Interviewer: How does a nanobody grip a strand surface where greasy side chains lie beside charged glutamates? The target is a C-type lysozyme inhibitor domain-containing protein from the SAR86 cluster.

Target sequence: MKIKLLTLMVSTPFFINATEIICAGQGNQGELIAIELNYFEAKKEVQIDDMLYPIQIDNKFAIAWSNTADGVDFVNILSKINGSLQVIMNDEEGNQNLRASLQCVEAKKALF

Starting nanobody: EVQLVESGGGLVQAGGSLRLSCVASGISIRHHTMAWYRQPPGNERDWVATIAREYPFYADSVKGRFTVSRDNAKNTLYLQMNSLEPEDTATYYCWDKDTRIWGQGTLVTVSS

Co-folded model of the target and the binder:
Amino acid sequence: MKIKLLTLMVSTPFFINATEIICAGQGNQGELIAIELNYFEAKKEVQIDDMLYPIQIDNKFAIAWSNTADGVDFVNILSKINGSLQVIMNDEEGNQNLRASLQCVEAKKALF
Amino acid sequence: EVQLVESGGGLVQAGGSLRLSCVASGISIRHHTMAWYRQPPGNERDWVATIAREYPFYADSVKGRFTVSRDNAKNTLYLQMNSLEPEDTATYYCWDKDTRIWGQGTLVTVSS
């Protein structure tokens, strides 16, 4: 029946959903680190502030992405199992150092 | 002109409770990331708890015993401290991450 083809395209609401995640804890120098991020599962992206980062690993245990800040490379691993975010710094000599291990929670979206 | 003023410290028996207040003036703290720190006598300042947006985060040593909260109408951050132990003896400081301003501290002494 030809009419069935028309119904599929009209009423589908399309939402770009992000999971808002809030992380906080101490860095390895005792400083408070607090990060707000948006996880776009469908796009395989993480947004922090105005920057979008492609997710390099997304499986049932974790998501992971990389970024560079002030010439320093970071790898970020967010556990889906316990909600921890490990921030790993690659120094100029190529050594990996744990910069922070943060606690994370999923936030509800504000209505406005 | 921006100030954070802690109050509510004092002497308390082990197992007791105290509620600390941090009243902000000169700014609204409504959406700020704020923290409680403590400095035990002769030791460095340690992170205790953070509120980011409206989500609380805690150091392992206080988790389950302390509760951080915010009353936006009173522009005040709270720390409810239950089941106090002698190791909780410290000067407690309020800190606003967004302005980088510290309060002056309030002393908590927990006797055995």

Designer: It has to cover the nonpolar patches without leaving buried charges unpaired. The site includes the target's Ile22, Ala24, Leu32 and Val105, along with Glu20 and Glu36. Numbering runs sequentially along each chain, with no antibody scheme. Every structure and verdict here comes from computation, not measurement.

Interviewer: Trial 1 makes R53K/P56E in the binder's CDR2. What happens?

Designer: The predicted effect is strongly negative. In the parent sequence, our best design so far, Arg53 forms salt bridges with the target's Glu20 and Glu36 and rests against its Ile22, while Pro56 makes no lasting contact. The variant has no reliable pose. Lysine keeps the charge and losing proline may loosen the loop, but their effects can't be separated here.

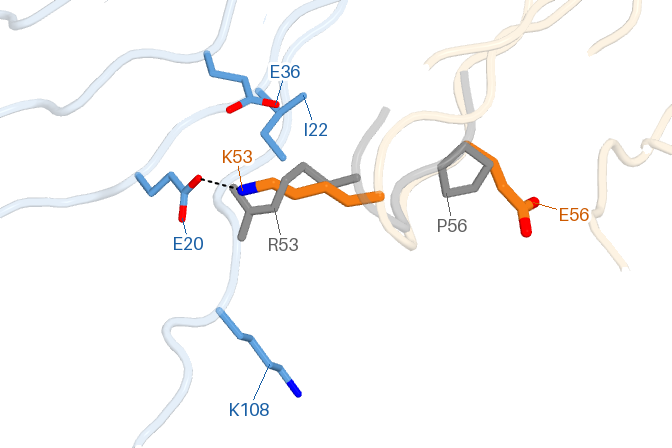
R53K/P56E near target Glu20, Ile22, Glu36 and Lys108, with old side chains gray, new ones orange and target residues blue. In every panel, a dashed line is a polar contact in that particular model; the description keeps to bonds found in a majority of the models.

Interviewer: What about F57L/Y58S, also in CDR2?

Designer: This is a far poorer predicted binder, with no dependable placement. Phe57 lies across the target's Ile22, Cys23, Ala24, Gln103 and Val105, an area leucine may be too small to cover. Tyr58 hydrogen-bonds to Gln103 through its backbone, which serine could in principle still do.

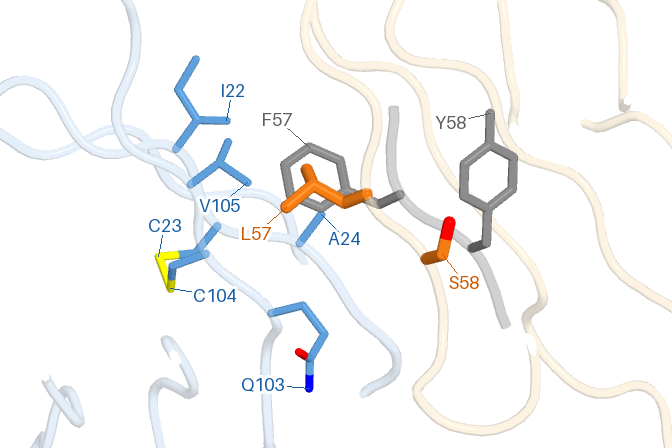
F57L/Y58S beside target Ile22, Ala24, Gln103 and Val105.

Interviewer: Trial 3 pairs R53K with D98K in CDR3.

Designer: That is expected to hurt. Lys53 keeps the salt bridges and the Ile22 contact, and also leans on Glu36. Position 98 has no steady contact with either side chain, and the binder's Lys97 gains a hydrogen bond to the backbone of target Ala34. These contacts don't explain the decline.

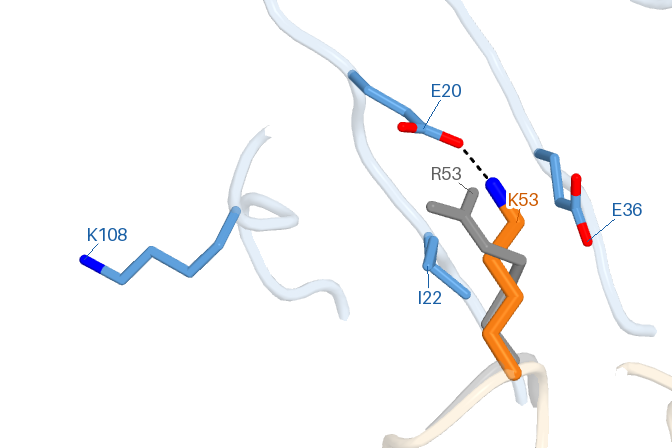
R53K with target Glu20, Ile22, Glu36 and Lys108.

Interviewer: How does T33N/Y55H fare?

Designer: Its predicted effect is heavily negative. Thr33, in CDR1, only grazes target Ala34. Tyr55, in CDR2, nestles against the target's Ile22, Val105 and Ala107 and hydrogen-bonds to the Lys108 backbone. The variant finds no convincing pose, perhaps because histidine is shorter and more polar, though Asn33 may contribute.

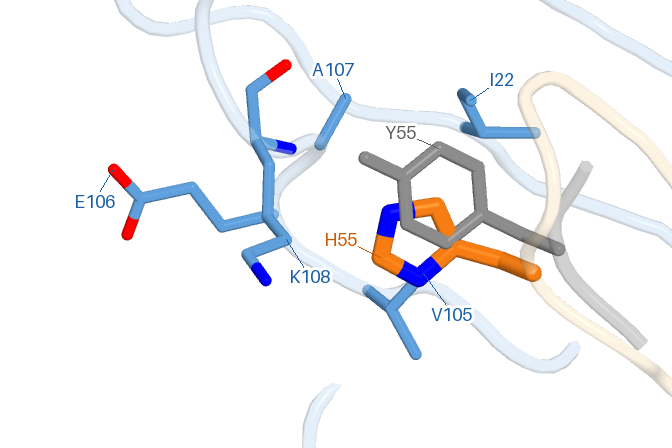
Y55H near target Ile22, Val105, Ala107 and Lys108.

Interviewer: And T33I/F57V?

Designer: It is a poorer predicted binder. Ile33 now presses on the target's Ala34 and Glu36, but Val57 keeps only Ala24, Gln103 and Val105, giving up Ile22 and Cys23. The binder's framework shifts too: Ala35 and Tyr37 meet target Leu32 as Trp47 leaves it, and the Arg45 backbone bonds to target Gln26. Arg53 loses Ile22 and Tyr55 loses Val105. I infer that the new contacts don't repay the weakened CDR2 packing.

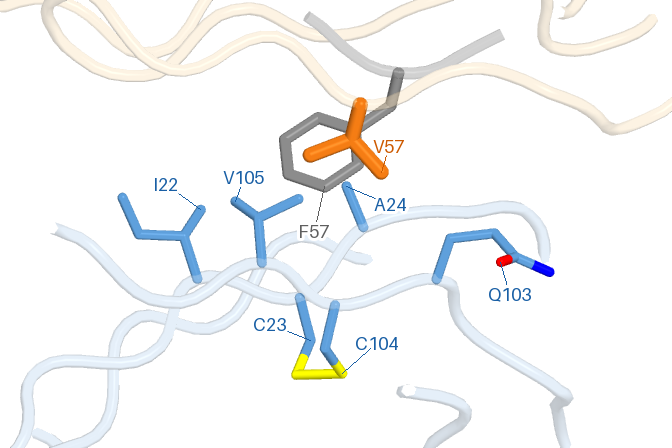
F57V against target Ile22, Cys23, Ala24, Gln103 and Val105.

Interviewer: Trial 6 is R53P/F57M.

Designer: The pair is expected to hurt badly, and no trustworthy complex emerges. Proline can't pair with the target's glutamates as Arg53 does, and it restricts the backbone. Methionine replaces the flat Phe57 ring with a flexible chain. Either could be responsible.

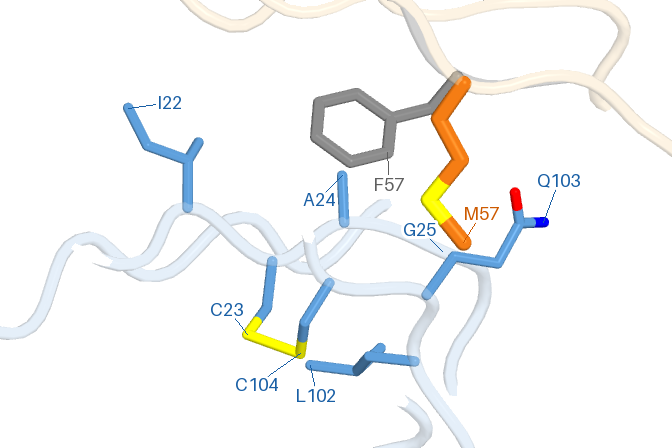
F57M overlaid on the parent's pose, near target Ile22, Cys23, Ala24 and Gln103.

Interviewer: What does R53K/Y55F do?

Designer: The predicted effect is sharply negative, leaving the pose uncertain. Both changes look conservative, since lysine retains the charge and phenylalanine the ring. But phenylalanine lacks the hydroxyl with which Tyr55 can bond to the target's Lys108 backbone. That loss is a plausible cause, although it isn't isolated.

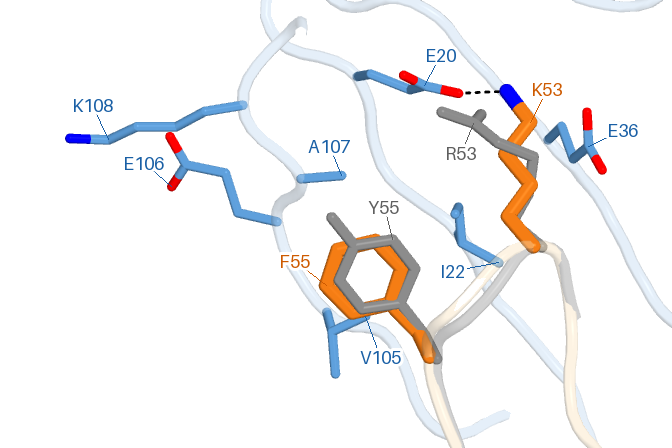
Y55F/R53K with target Glu20, Glu36, Val105 and Lys108.

Interviewer: Trial 8 brings T50D/Y58E into CDR2.

Designer: The result is a much poorer predicted binder, without a credible pose. Thr50 just brushes target Leu32, so aspartate would put a charge beside a greasy side chain. Glu58 could keep the backbone bond to Gln103, but it discards a ring and adds more negative charge near an already acidic site.

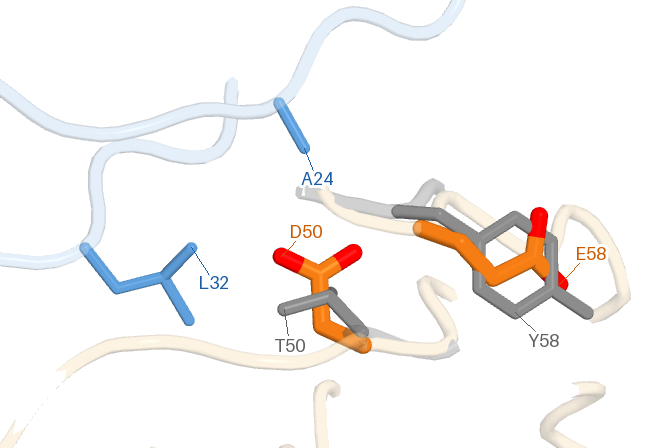
T50D/Y58E overlaid on the parent's pose, near target Ala24 and Leu32.

Interviewer: What comes of H31G/A52I?

Designer: This is expected to help, and it becomes the parent sequence. In CDR2, Ala52 hardly reaches target Ile22, whereas Ile52 packs against it. Arg53 no longer touches Ile22 and now pairs only with Glu20, and Trp95 in CDR3 leaves target Leu32. Better nonpolar filling at 52 is a reasonable explanation. Position 31, in CDR1, has no steady contact before or after, but glycine could still affect the loop.

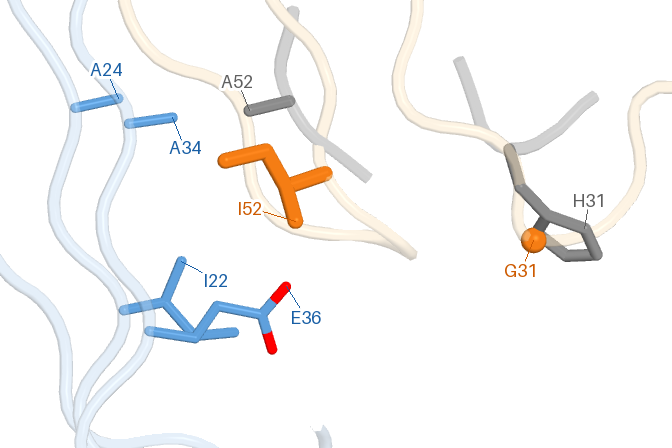
A52I/H31G near target Ile22, Ala24, Ala34 and Glu36.

Interviewer: From that parent, trial 10 makes R53L/Y55P.

Designer: The predicted effect is severely negative, and the binder has no settled position. Leucine can't form Arg53's salt bridge with Glu20. Proline offers neither Tyr55's broad ring nor its hydrogen bond, and may distort CDR2.

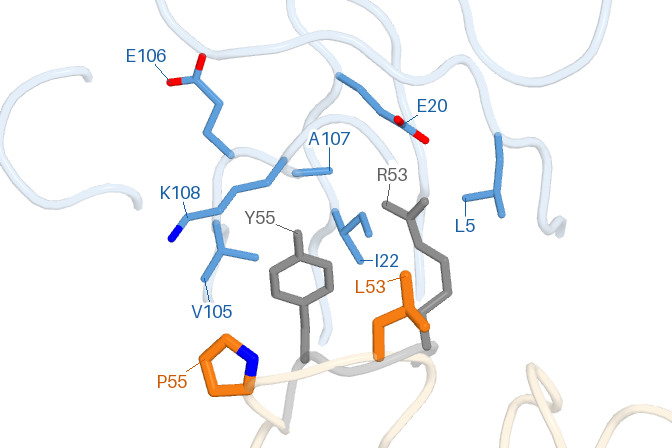
Y55P/R53L overlaid on the parent's pose, near target Glu20, Ile22, Val105 and Lys108.

Interviewer: And I52V/F57T?

Designer: Those changes are expected to hurt greatly. Ile52 and Phe57 both sit against target Ile22, and both are shortened, with threonine also bringing a hydroxyl to a largely nonpolar patch. No reliable pose remains, possibly because too little of that patch is covered.

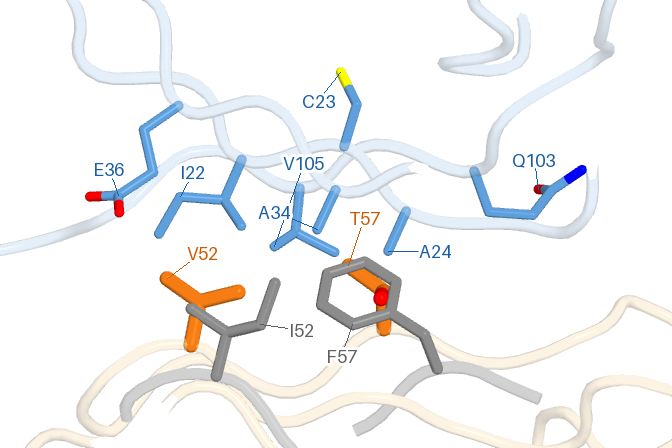
F57T/I52V beside target Ile22, Ala24, Gln103 and Val105.

Interviewer: Trial 12 tries I52H/Y55L.

Designer: It gives a far poorer predicted binder, whose placement is unresolved. Histidine puts a polar ring where Ile52 meets target Ile22. Leucine stays greasy but can't reproduce Tyr55's bond to the Lys108 backbone. Both plausibly contribute.

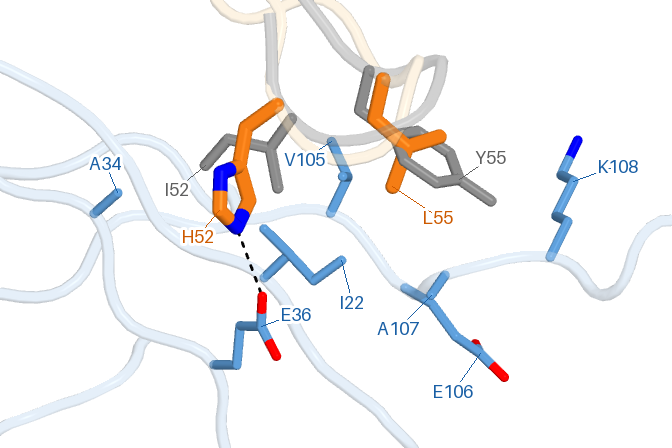
Y55L/I52H near target Ile22, Glu36, Val105 and Lys108.

Interviewer: How about M34L/R53K?

Designer: The predicted effect is positive, and both changes enter the parent sequence. Where Arg53 pairs only with Glu20, Lys53 reaches Glu36 as well. The binder's position 34, in CDR1, has no steady target contact as methionine or leucine. Framework Trp47 gains packing on target Glu31 and backbone hydrogen bonds to target Gln26 and Gly30. Earlier variants with R53K rank below their parent, so lysine's value may depend on its company, perhaps Ile52, or Leu34 may supply the gain.

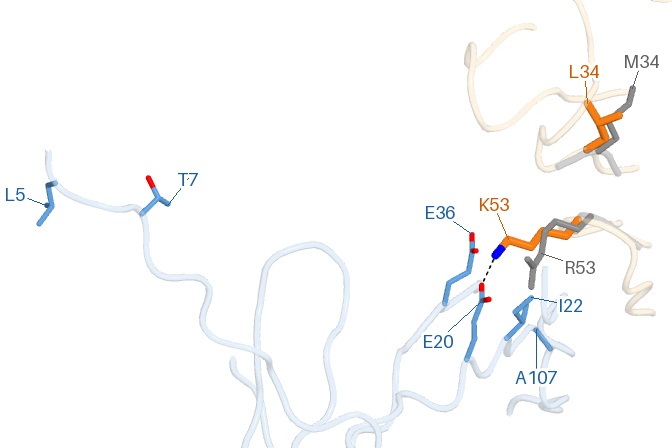
R53K/M34L with target Glu20, Ile22 and Glu36.

Interviewer: Trial 14 is S28I/D98K.

Designer: The predicted effect is about neutral, so the parent sequence stays. Neither position 28 in CDR1 nor 98 in CDR3 holds a contact with the target, before or after, which probably explains the tolerance.

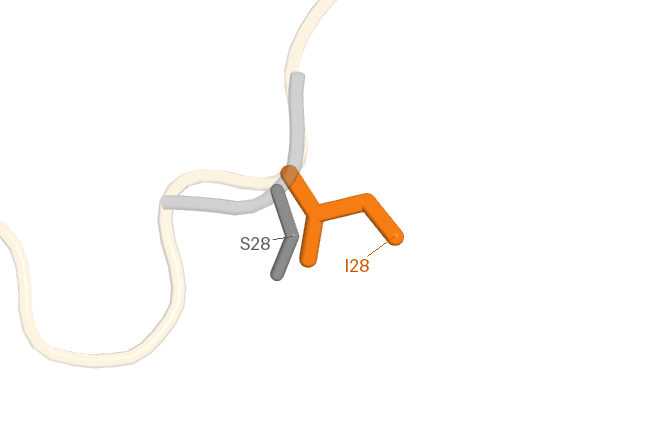
S28I, with no target residue near enough to draw.

Interviewer: What follows from Y55F/F57L?

Designer: A large negative effect is predicted, with no dependable pose. Phe55 lacks the hydroxyl for bonding to the Lys108 backbone, and Leu57 offers less surface to the patch around Ala24 and Val105. Each change has appeared in another variant that also loses its pose, which casts suspicion on both without isolating either.

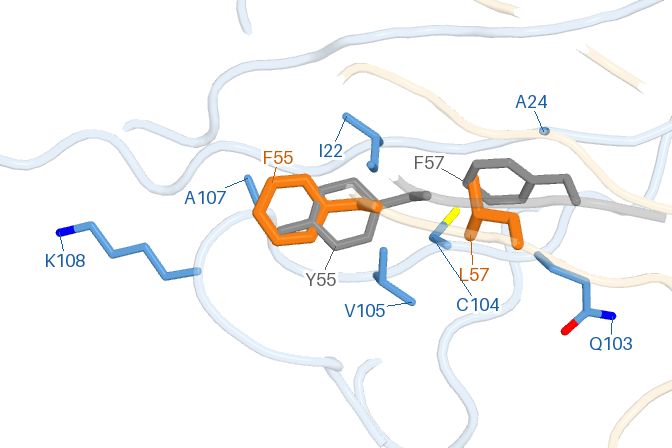
F57L/Y55F near target Ile22, Ala24, Val105 and Lys108.

Interviewer: And P56E/D98K?

Designer: It is an essentially equal predicted binder and isn't carried forward. Neither position makes a steady contact in either form, though Trp47 loses its backbone bond to Gln26. Glu56 is therefore tolerated here alongside Lys53, unlike in trial 1, and the contacts don't show why.

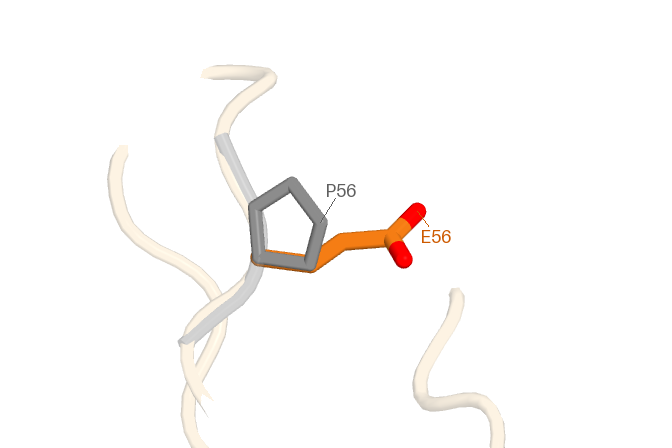
P56E, with no target residue near enough to draw.

Interviewer: Which design comes out best overall?

Designer: The one from trial 13, carrying H31G/M34L/A52I/R53K. It is a far better predicted binder than the start, with a confidently modelled interface.

Final sequence: EVQLVESGGGLVQAGGSLRLSCVASGISIRGHTLAWYRQPPGNERDWVATIIKEYPFYADSVKGRFTVSRDNAKNTLYLQMNSLEPEDTATYYCWDKDTRIWGQGTLVTVSS

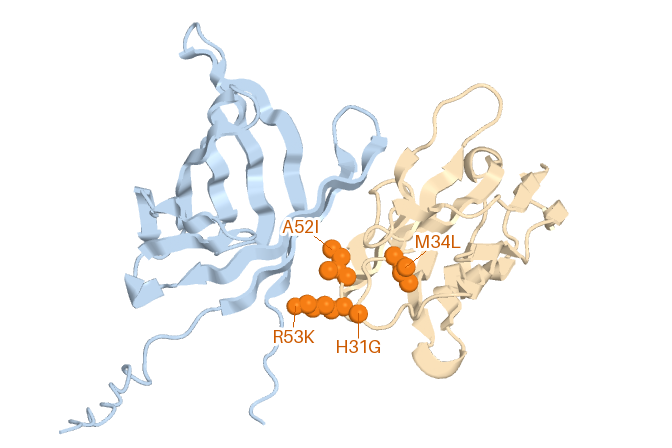
The whole final complex, target pale blue and binder pale orange, with side chains that differ from the start as orange spheres.

Interviewer: So what does this target want from a binder?

Designer: The predictions favor a CDR2 that surrounds the target's Ile22 with nonpolar bulk. That means isoleucine at 52, which also touches Glu36, a phenylalanine at 57 spanning Ile22 through Ala24 plus Gln103 and Val105, and a tyrosine at 55 that combines packing with a hydrogen bond to the Lys108 backbone. Position 53 suits a positive side chain for Glu20 and Glu36, with lysine favored only in the final setting.

Nearby, the binder's Trp47 covers the target's Gly25, Gln26, Glu31 and Leu32 and makes backbone hydrogen bonds. Thr50 rests on Leu32, and Tyr37 bonds to that residue's backbone.

The predictions argue against replacing Tyr55 or Phe57, even conservatively, removing the charge at 53, making 52 smaller or polar, or adding acids at 50 and 58 together. Because every change comes paired with another, these are patterns rather than verdicts on single residues.